# Nanobody design against the ribonuclease P protein of Porphyromonas macacae

Target, the ribonuclease P protein component (possibly one domain of it): MEPDKSPNTLTKAERLYLRDEIKDLFSNGKSFITYPLRVVYLLSDTPLQGVRCRIMVAVPKKRFKRAVKRNRIKRLIRESYRKNKHSWIAYLENNNKFAKVAFTMVGENLPDYKTIENAIKKTLYKIETQTLE

Starting nanobody (VHH): QVQLQESGGGLVQAGGSLRLSCAASGSSGLILSMGWYRQAPGKEREFVATIFIGGRTDYADSVKGRFTISRDNAKNTVYLQMNSLKPEDTAVYYCAVTTDSDDPDDDIDFYWGQGTQVTVSS

This is the structural model for those sequences.
């Protein structure tokens, strides 16, 4: 069944890591919270090479001092996005838009996958409905 | 490491005003945003206001027109002027700061204050 669907991979091209792009996102983006995540996003007409959306994931070192826990939270967020991105990417394609999105863990406790997945789904829905006004 | 020191909370009657401040010390990079979040008992933490690098601001609908966020860049201090306070504004208010990161394995750092209580009596 999985081979019949678009790959649930998150490629390097889908990662937001260049400092100028991060600065652009925080200079021009909009923010909201879908607890336990803080979201900053920017929709634009400026093309991204080969992809429609780049994401970044941040887990604060001060609250989660152990790297094992931070990496687990990062994996939960990336896995949830990867598994739930397809309709979001289709939305961007249909509207000829490109997106940059930052997910920041603002919750105090180590989350489970279901909690993160619900937050990701709400995030993508909220971004799509704000642009369809 | 960045330390956040919030102040200005307290008890106020409905219709009153408070001004919160949050000073960021020990800065380690470019501040991309500073902001405020709040959490009432039994509720999820919610966004209140953010000021981004370059001065652009964003507010939750519930506080628009009543609250004003501002920043003193020389002091790395963000302020939240809260006017026309309502009992619904009662919460712990948390300062939040986002910076770029010097660590090549991280893209940004996020810092969370310890919170200051705001109580609005009817």
């Amino acid at each position: 069944m999985e081979p019949d669907k678009s790959p649930n991979t998150l490629t390097k091209a889908e990662r937001l890591y260049l400092r100028d792009e991060i600065k652009d996102l925080f200079s021009n983006g909009k923010s909201f919270i879908t607890y336990p995540l803080r979201v900053v996003y920017l929709l634009s007409d400026t093309p991204l090479q080969g992809v429609r959306c780049r994401i970044m994931v941040a887990v604060p070192k001060k609250r989660f001092k152990r790297a094992v826990k931070r990496n687990r939270i990062k994996r939960l967020i990336r896995e949830s996005y990867r598994k739930n991105k397809h309709s979001w990417i289709a939305y961007l394609e249909n509207n000829n838009k490109f997106a940059k999105v930052a997910f920041t863990m603002v919750g105090e406790n180590l989350p489970d996958y279901k909690t993160i997945e619900n937050a990701i789904k709400k995030t993508l829905y909220k971004i799509e409905t704000q642009t369809l006004e | 490491q960045v330390q956040l020191q919030e102040s200005g909370g307290g008890l106020v009657q409905a219709g009153g005003s408070l001004r919160l401040s949050c000073a960021a010390s020990g800065s380690s990079g470019l501040i991309l945003s500073m902001g405020w979040y709040r959490q009432a008992p039994g509720k999820e933490r919610e966004f209140v206001a953010t000021i981004f690098i370059g001065g652009r601001t964003d507010y939750a609908d519930s506080v628009k027109g009543r609250f004003t966020i501002s920043r003193d860049n020389a002091k790395n201090t963000v302020y939240l002027q809260m006017n026309s306070l309502k009992p619904e504004d009662t919460a712990v208010y948390y300062c939040a700061v986002t910076t770029d990161s010097d660590d090549p394995d991280d893209d940004i750092d996020f810092y969370w204050g310890q919170g200051t209580q705001v109580t609005v009596s009817s």

Residues are numbered sequentially along each chain, not by an antibody scheme. All structures and binding effects here are predictions, and nothing has been measured.

The target site is rich in basic residues. Its helices supply Arg19, Lys23, Phe26, Ser27, Lys74 and Arg78; its strands Lys30, Ser31, Arg38, Val40, Met56, Ala58 and Thr104; and its loops Gly29, Pro60, Lys61 and Val106. The starting nanobody meets it with all three CDRs and part of the framework. Below, the target's residues are labelled as such, and all others are the nanobody's. Each design is made from, and compared with, the best design so far.

Design 1. Ser101Arg, in CDR3, ranks about the same as the starting nanobody, which is kept. Serine hydrogen-bonds to target Arg19 through its backbone, whereas arginine only grazes that residue. The added positive charge finds no partner on this basic surface.

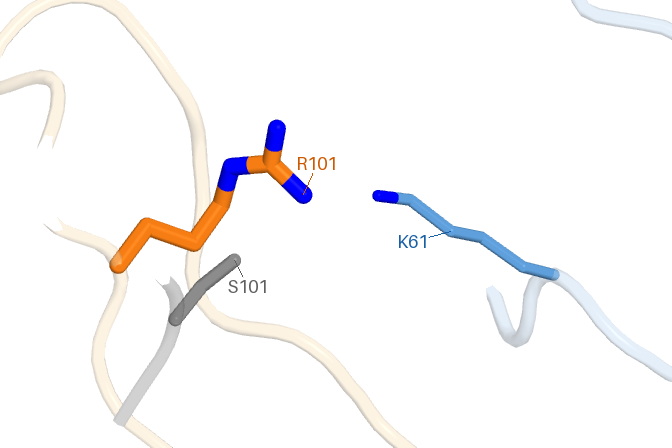
Ser101Arg and target Lys61, with the old side chain in gray, the new one in orange and the target in blue. The close-ups each come from a single predicted structure, whose polar contacts are dashed; only those that persist from model to model count as bonds in the text.

Design 2. Asp58Glu in CDR2 and Asp100Glu in CDR3 come out ahead in the prediction, and both are carried forward. The aspartates hardly reach the target. Glu58 packs against target Lys30 and Ser31 and hydrogen-bonds to the latter, including its backbone, while Glu100 forms a salt bridge with target Arg19. An extra methylene probably brings each carboxylate within range, though their separate contributions are unknown.

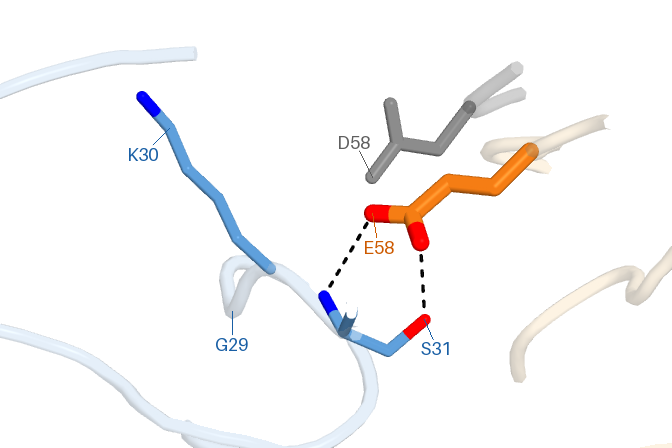
Asp58Glu with target Gly29, Lys30 and Ser31.

Design 3. Glu58Ser with Phe110Gln, in CDR3, ranks worse. The short serine gives up the hydrogen bonds to target Ser31. Phe110 lies against target Pro60, Thr104 and Val106, and glutamine keeps only the threonine contact. Either loss could explain the result.

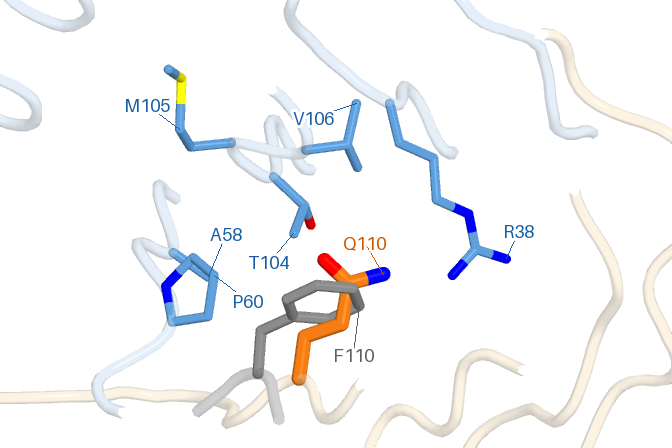
Phe110Gln with target Pro60, Thr104, Val106 and nearby residues.

Design 4. Ser33Glu, in CDR1, ranks better and joins the best design so far. The serine's hydrogen bond to target Arg38 becomes a salt bridge. Pairing the arginine with an opposite charge is the likely source of the gain.

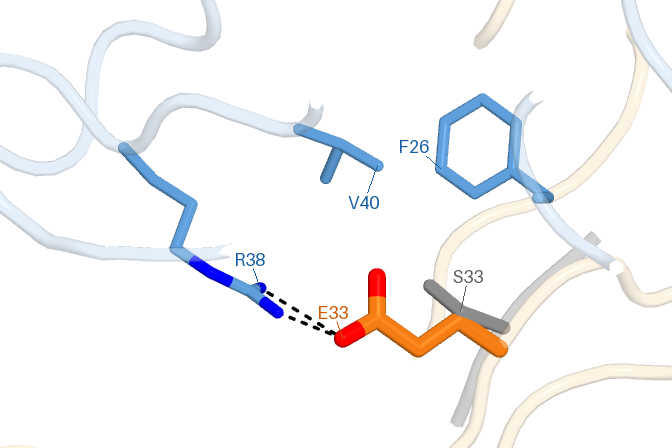
Ser33Glu with target Phe26, Arg38 and Val40.

Design 5. Glu33Tyr comes out far behind in the prediction. Tyrosine packs against target Phe26 and Arg38 and hydrogen-bonds to the arginine, but the salt bridge is gone, and Phe52 loses contact with target Val40. The position seems to suit a negative charge much better than a bulky ring.

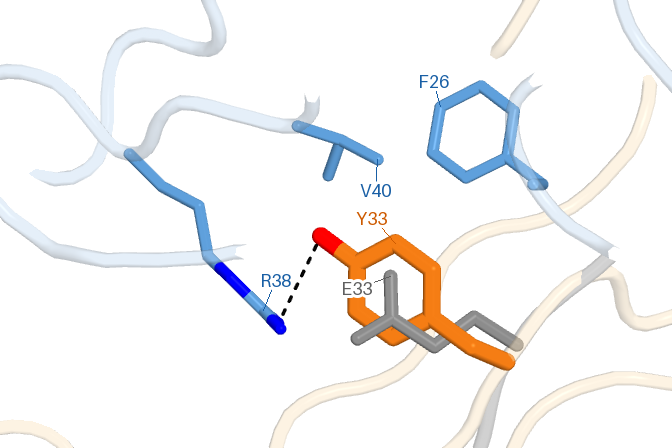
Glu33Tyr with target Phe26, Arg38 and Val40.

Design 6. With Thr50Tyr, in CDR2, the design ranks far worse. Threonine is only marginally in contact with target Arg38, whereas tyrosine packs against it and hydrogen-bonds to it. These added contacts do not explain the drop, although the ring may crowd an arginine already paired with Glu33.

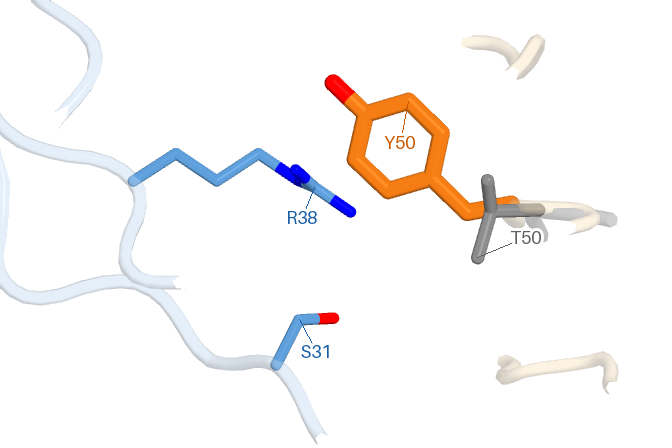
Thr50Tyr with target Ser31 and Arg38.

Design 7. Phe110Gln, this time alone, ranks worse. Glutamine again touches target Thr104 but loses target Pro60 and Val106. A polar amide is probably a poor replacement for a ring on this largely nonpolar patch, and the substitution may account for much of design 3's result.

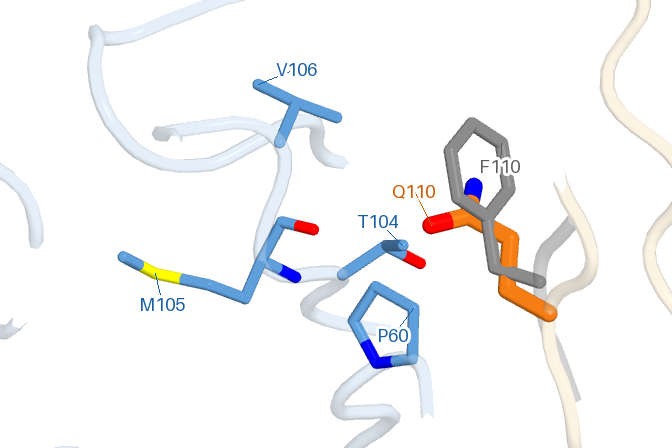
Phe110Gln with target Pro60, Thr104, Met105 and Val106.

Design 8. Arg56Asn and Glu58Asp, both in CDR2, come out behind in the prediction. Arg56 hydrogen-bonds to the backbone of target Gly29, and asparagine bonds to that of target Ser27 instead. Asp58 keeps the charge but loses the hydrogen bonds to target Ser31. This fits a need for length at position 58, though the pair cannot be separated.

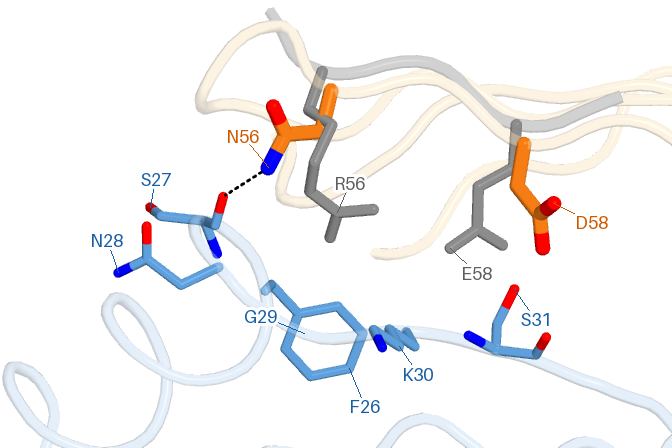
Arg56Asn and Glu58Asp with target Phe26 through Ser31.

Design 9. Ile53Leu with Arg56Tyr, both in CDR2, ranks far worse. Ile53 rests on target Phe26 and Ser27, while leucine only brushes the phenylalanine. Tyr56 loses the bond to target Gly29, and Glu58 loosens its contact with target Ser31. The loop as a whole appears to fit less well.

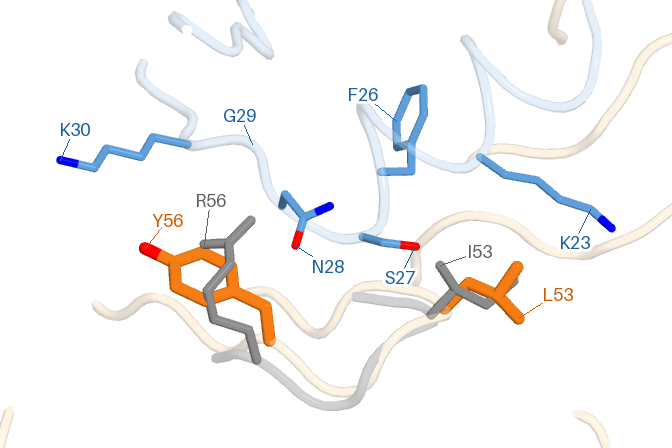
Ile53Leu and Arg56Tyr with target Lys23 and Phe26 through Lys30.

Design 10. Thr50Gly with Asp109Ser, in CDR3, leaves the ranking about level, and neither is kept. The old side chains only skim target Arg38 and Lys61, respectively, and their replacements make no lasting contact. Neither seems to contribute much here, so at position 50 removing bulk looks easier to tolerate than adding it.

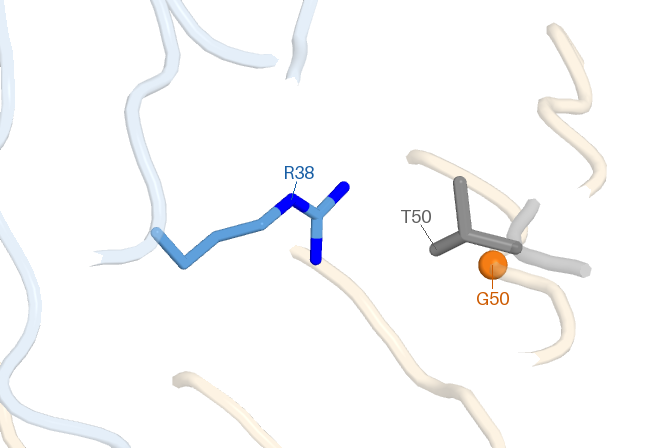
Thr50Gly with target Arg38.

Design 11. Phe110Asn falls behind in the prediction. Asparagine keeps the contact with target Pro60 but loses target Thr104 and Val106. Like glutamine, it covers only part of the patch, which suggests that a broad hydrophobic side chain matters here.

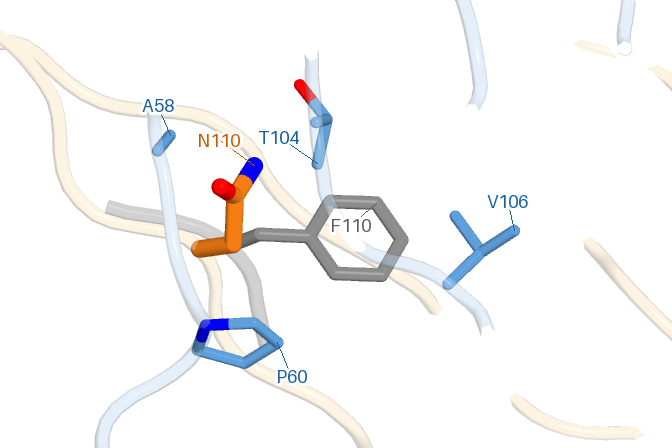
Phe110Asn with target Ala58, Pro60, Thr104 and Val106.

Design 12. Phe52Ile, in CDR2, together with Arg56Asn ranks far worse. Phe52 spans target Phe26 and Val40; isoleucine keeps the former but trades the valine for target Ser27. Asn56 preserves the bond to target Gly29, yet Glu58 loses its hydrogen bonds to target Ser31, and Ile108 leaves target Phe26. The disruption spreads beyond the substituted residues and cannot be assigned to either alone.

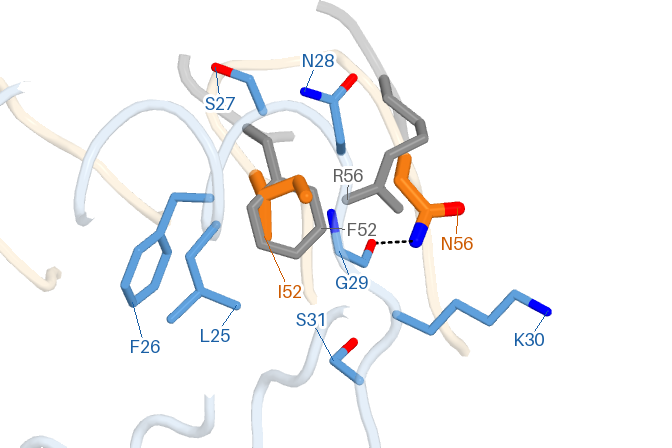
Phe52Ile and Arg56Asn with target Leu25 through Ser31.

Design 13. Ser101Pro and Ile108Pro, both in CDR3, make little difference to the ranking and are not kept. Position 101 has no stable contact before or after. Ile108 packs against target Phe26, Met56 and Ala58, and proline retains only the methionine. Asp107 gains a salt bridge to target Lys74 while Asp103 and Asp106 lose theirs to target Lys61, so gains and losses may cancel.

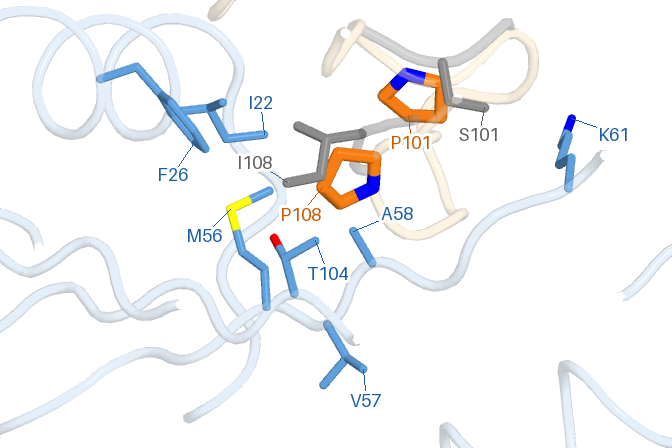
Ser101Pro and Ile108Pro with target Phe26, Met56, Ala58 and nearby residues.

Design 14. Arg56Tyr alone comes out far behind in the prediction. The hydrogen bond to the backbone of target Gly29 disappears, and Ile53 and Glu58 lose packing against target Ser27 and Ser31, respectively. A rigid ring probably cannot follow the flexible arginine's path to the backbone. This substitution could account for design 9 without any effect from Leu53.

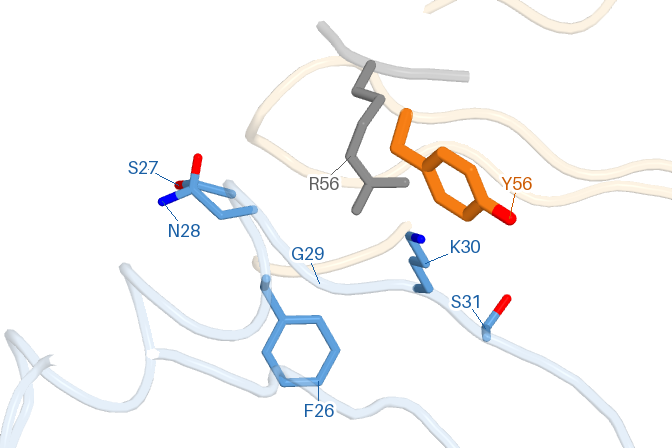
Arg56Tyr with target Phe26 through Ser31.

Design 15. Ile53Tyr with Gly54Thr, in CDR2, ranks worse. Tyrosine keeps isoleucine's contacts and adds packing and a hydrogen bond to the backbone at target Lys23. Threonine packs against target Ser27, which glycine scarcely reaches. These gains do not explain the outcome, but elsewhere Glu58 loses packing against target Ser31, so the loop may have shifted.

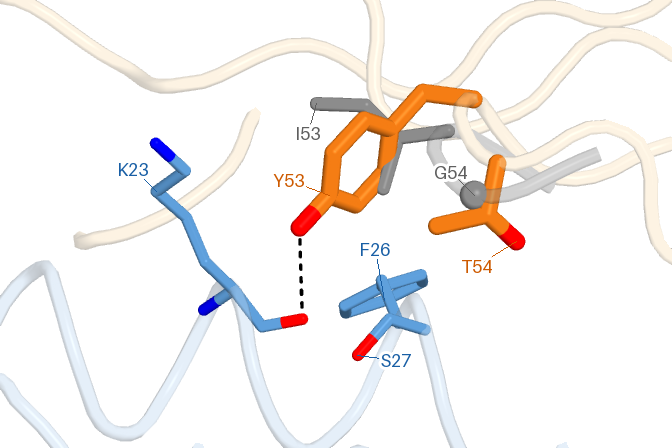
Ile53Tyr and Gly54Thr with target Lys23, Phe26 and Ser27.

Design 16. Phe52Tyr with Ile108Val is roughly tied with the best design so far, which stays unchanged. Tyrosine remains on target Phe26 and exchanges the contact with target Val40 for hydrogen bonds to target Ser31 and Arg38. The smaller valine keeps target Met56 but loses target Phe26 and Ala58. The effects may offset each other, or both may be small.

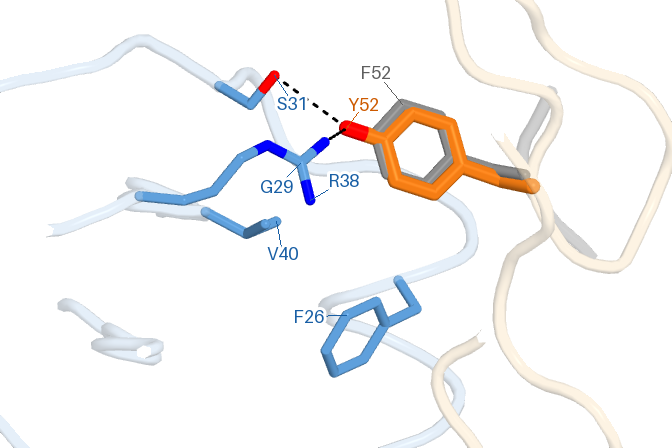
Phe52Tyr with target Phe26, Gly29, Ser31, Arg38 and Val40.

Design 17. Gly54Arg with Ile108Leu comes out ahead in the prediction, and both are kept. Unlike glycine, Arg54 packs against and hydrogen-bonds to target Ser27, although it sits near the like charge of target Lys23. Leu108 contacts target Phe26, Met56 and Ala58, as isoleucine does. Ile53 gains a backbone-to-backbone hydrogen bond with target Phe26, and Asp107 a salt bridge with target Arg78, while Asp103 loses its bridge to target Lys61. Both loops may be seated better, but neither substitution can be credited separately.

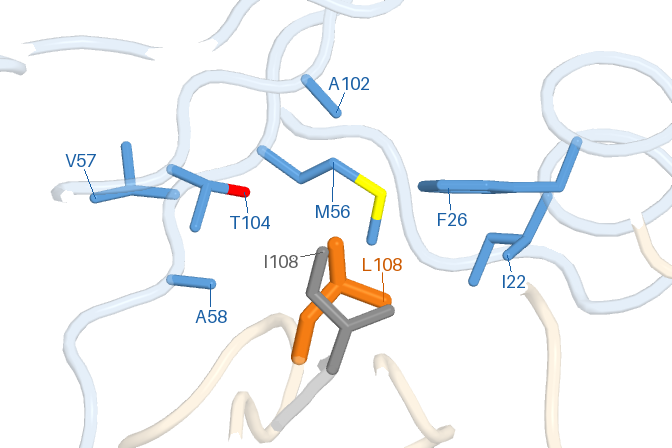
Ile108Leu with target Phe26, Met56, Ala58 and nearby residues.

Design 17 is the best overall. It carries Ser33Glu, Gly54Arg, Asp58Glu, Asp100Glu and Ile108Leu, ranks far better than the starting nanobody, and has a confidently predicted interface.

Final nanobody: QVQLQESGGGLVQAGGSLRLSCAASGSSGLILEMGWYRQAPGKEREFVATIFIRGRTEYADSVKGRFTISRDNAKNTVYLQMNSLKPEDTAVYYCAVTTESDDPDDDLDFYWGQGTQVTVSS

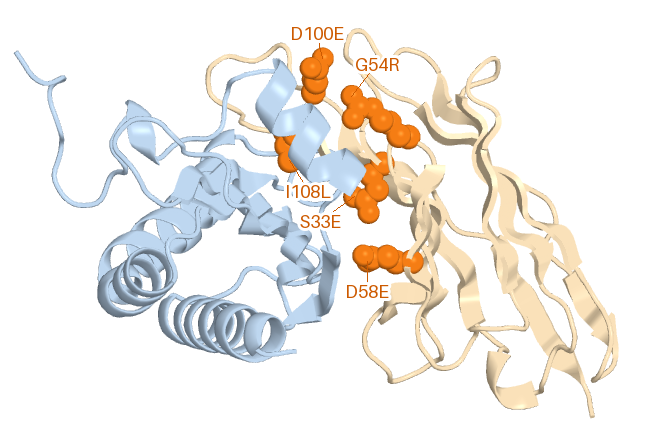
The final complex, with the target in pale blue, the nanobody in pale orange and the side chains that differ from the start as orange spheres.

Against this target, the predictions favor acidic side chains long enough to reach their partners: Glu33 for target Arg38, Glu100 for target Arg19, and Glu58 for hydrogen bonds to target Ser31. Of these, only Glu33 shows its benefit in isolation. In the final model, Asp106, Asp107 and Asp109 add salt bridges to the basic surface around CDR3.

The preferred design also covers the nonpolar patches. Phe110 lies across target Pro60, Thr104 and Val106, while Phe52, Ile53 and Leu108 gather around target Phe26. Arginines fit where they can donate hydrogen bonds, with Arg56 reaching the backbone of target Gly29 and Arg54 reaching target Ser27. Position 101 appears tolerant, as does position 108 in the combinations tried.

The predictions disfavor tyrosine at 33, 50 and 56, polar amides at 110, and combinations that pull Glu58 away from target Ser31. Extra contacts from a larger side chain do not by themselves improve predicted binding.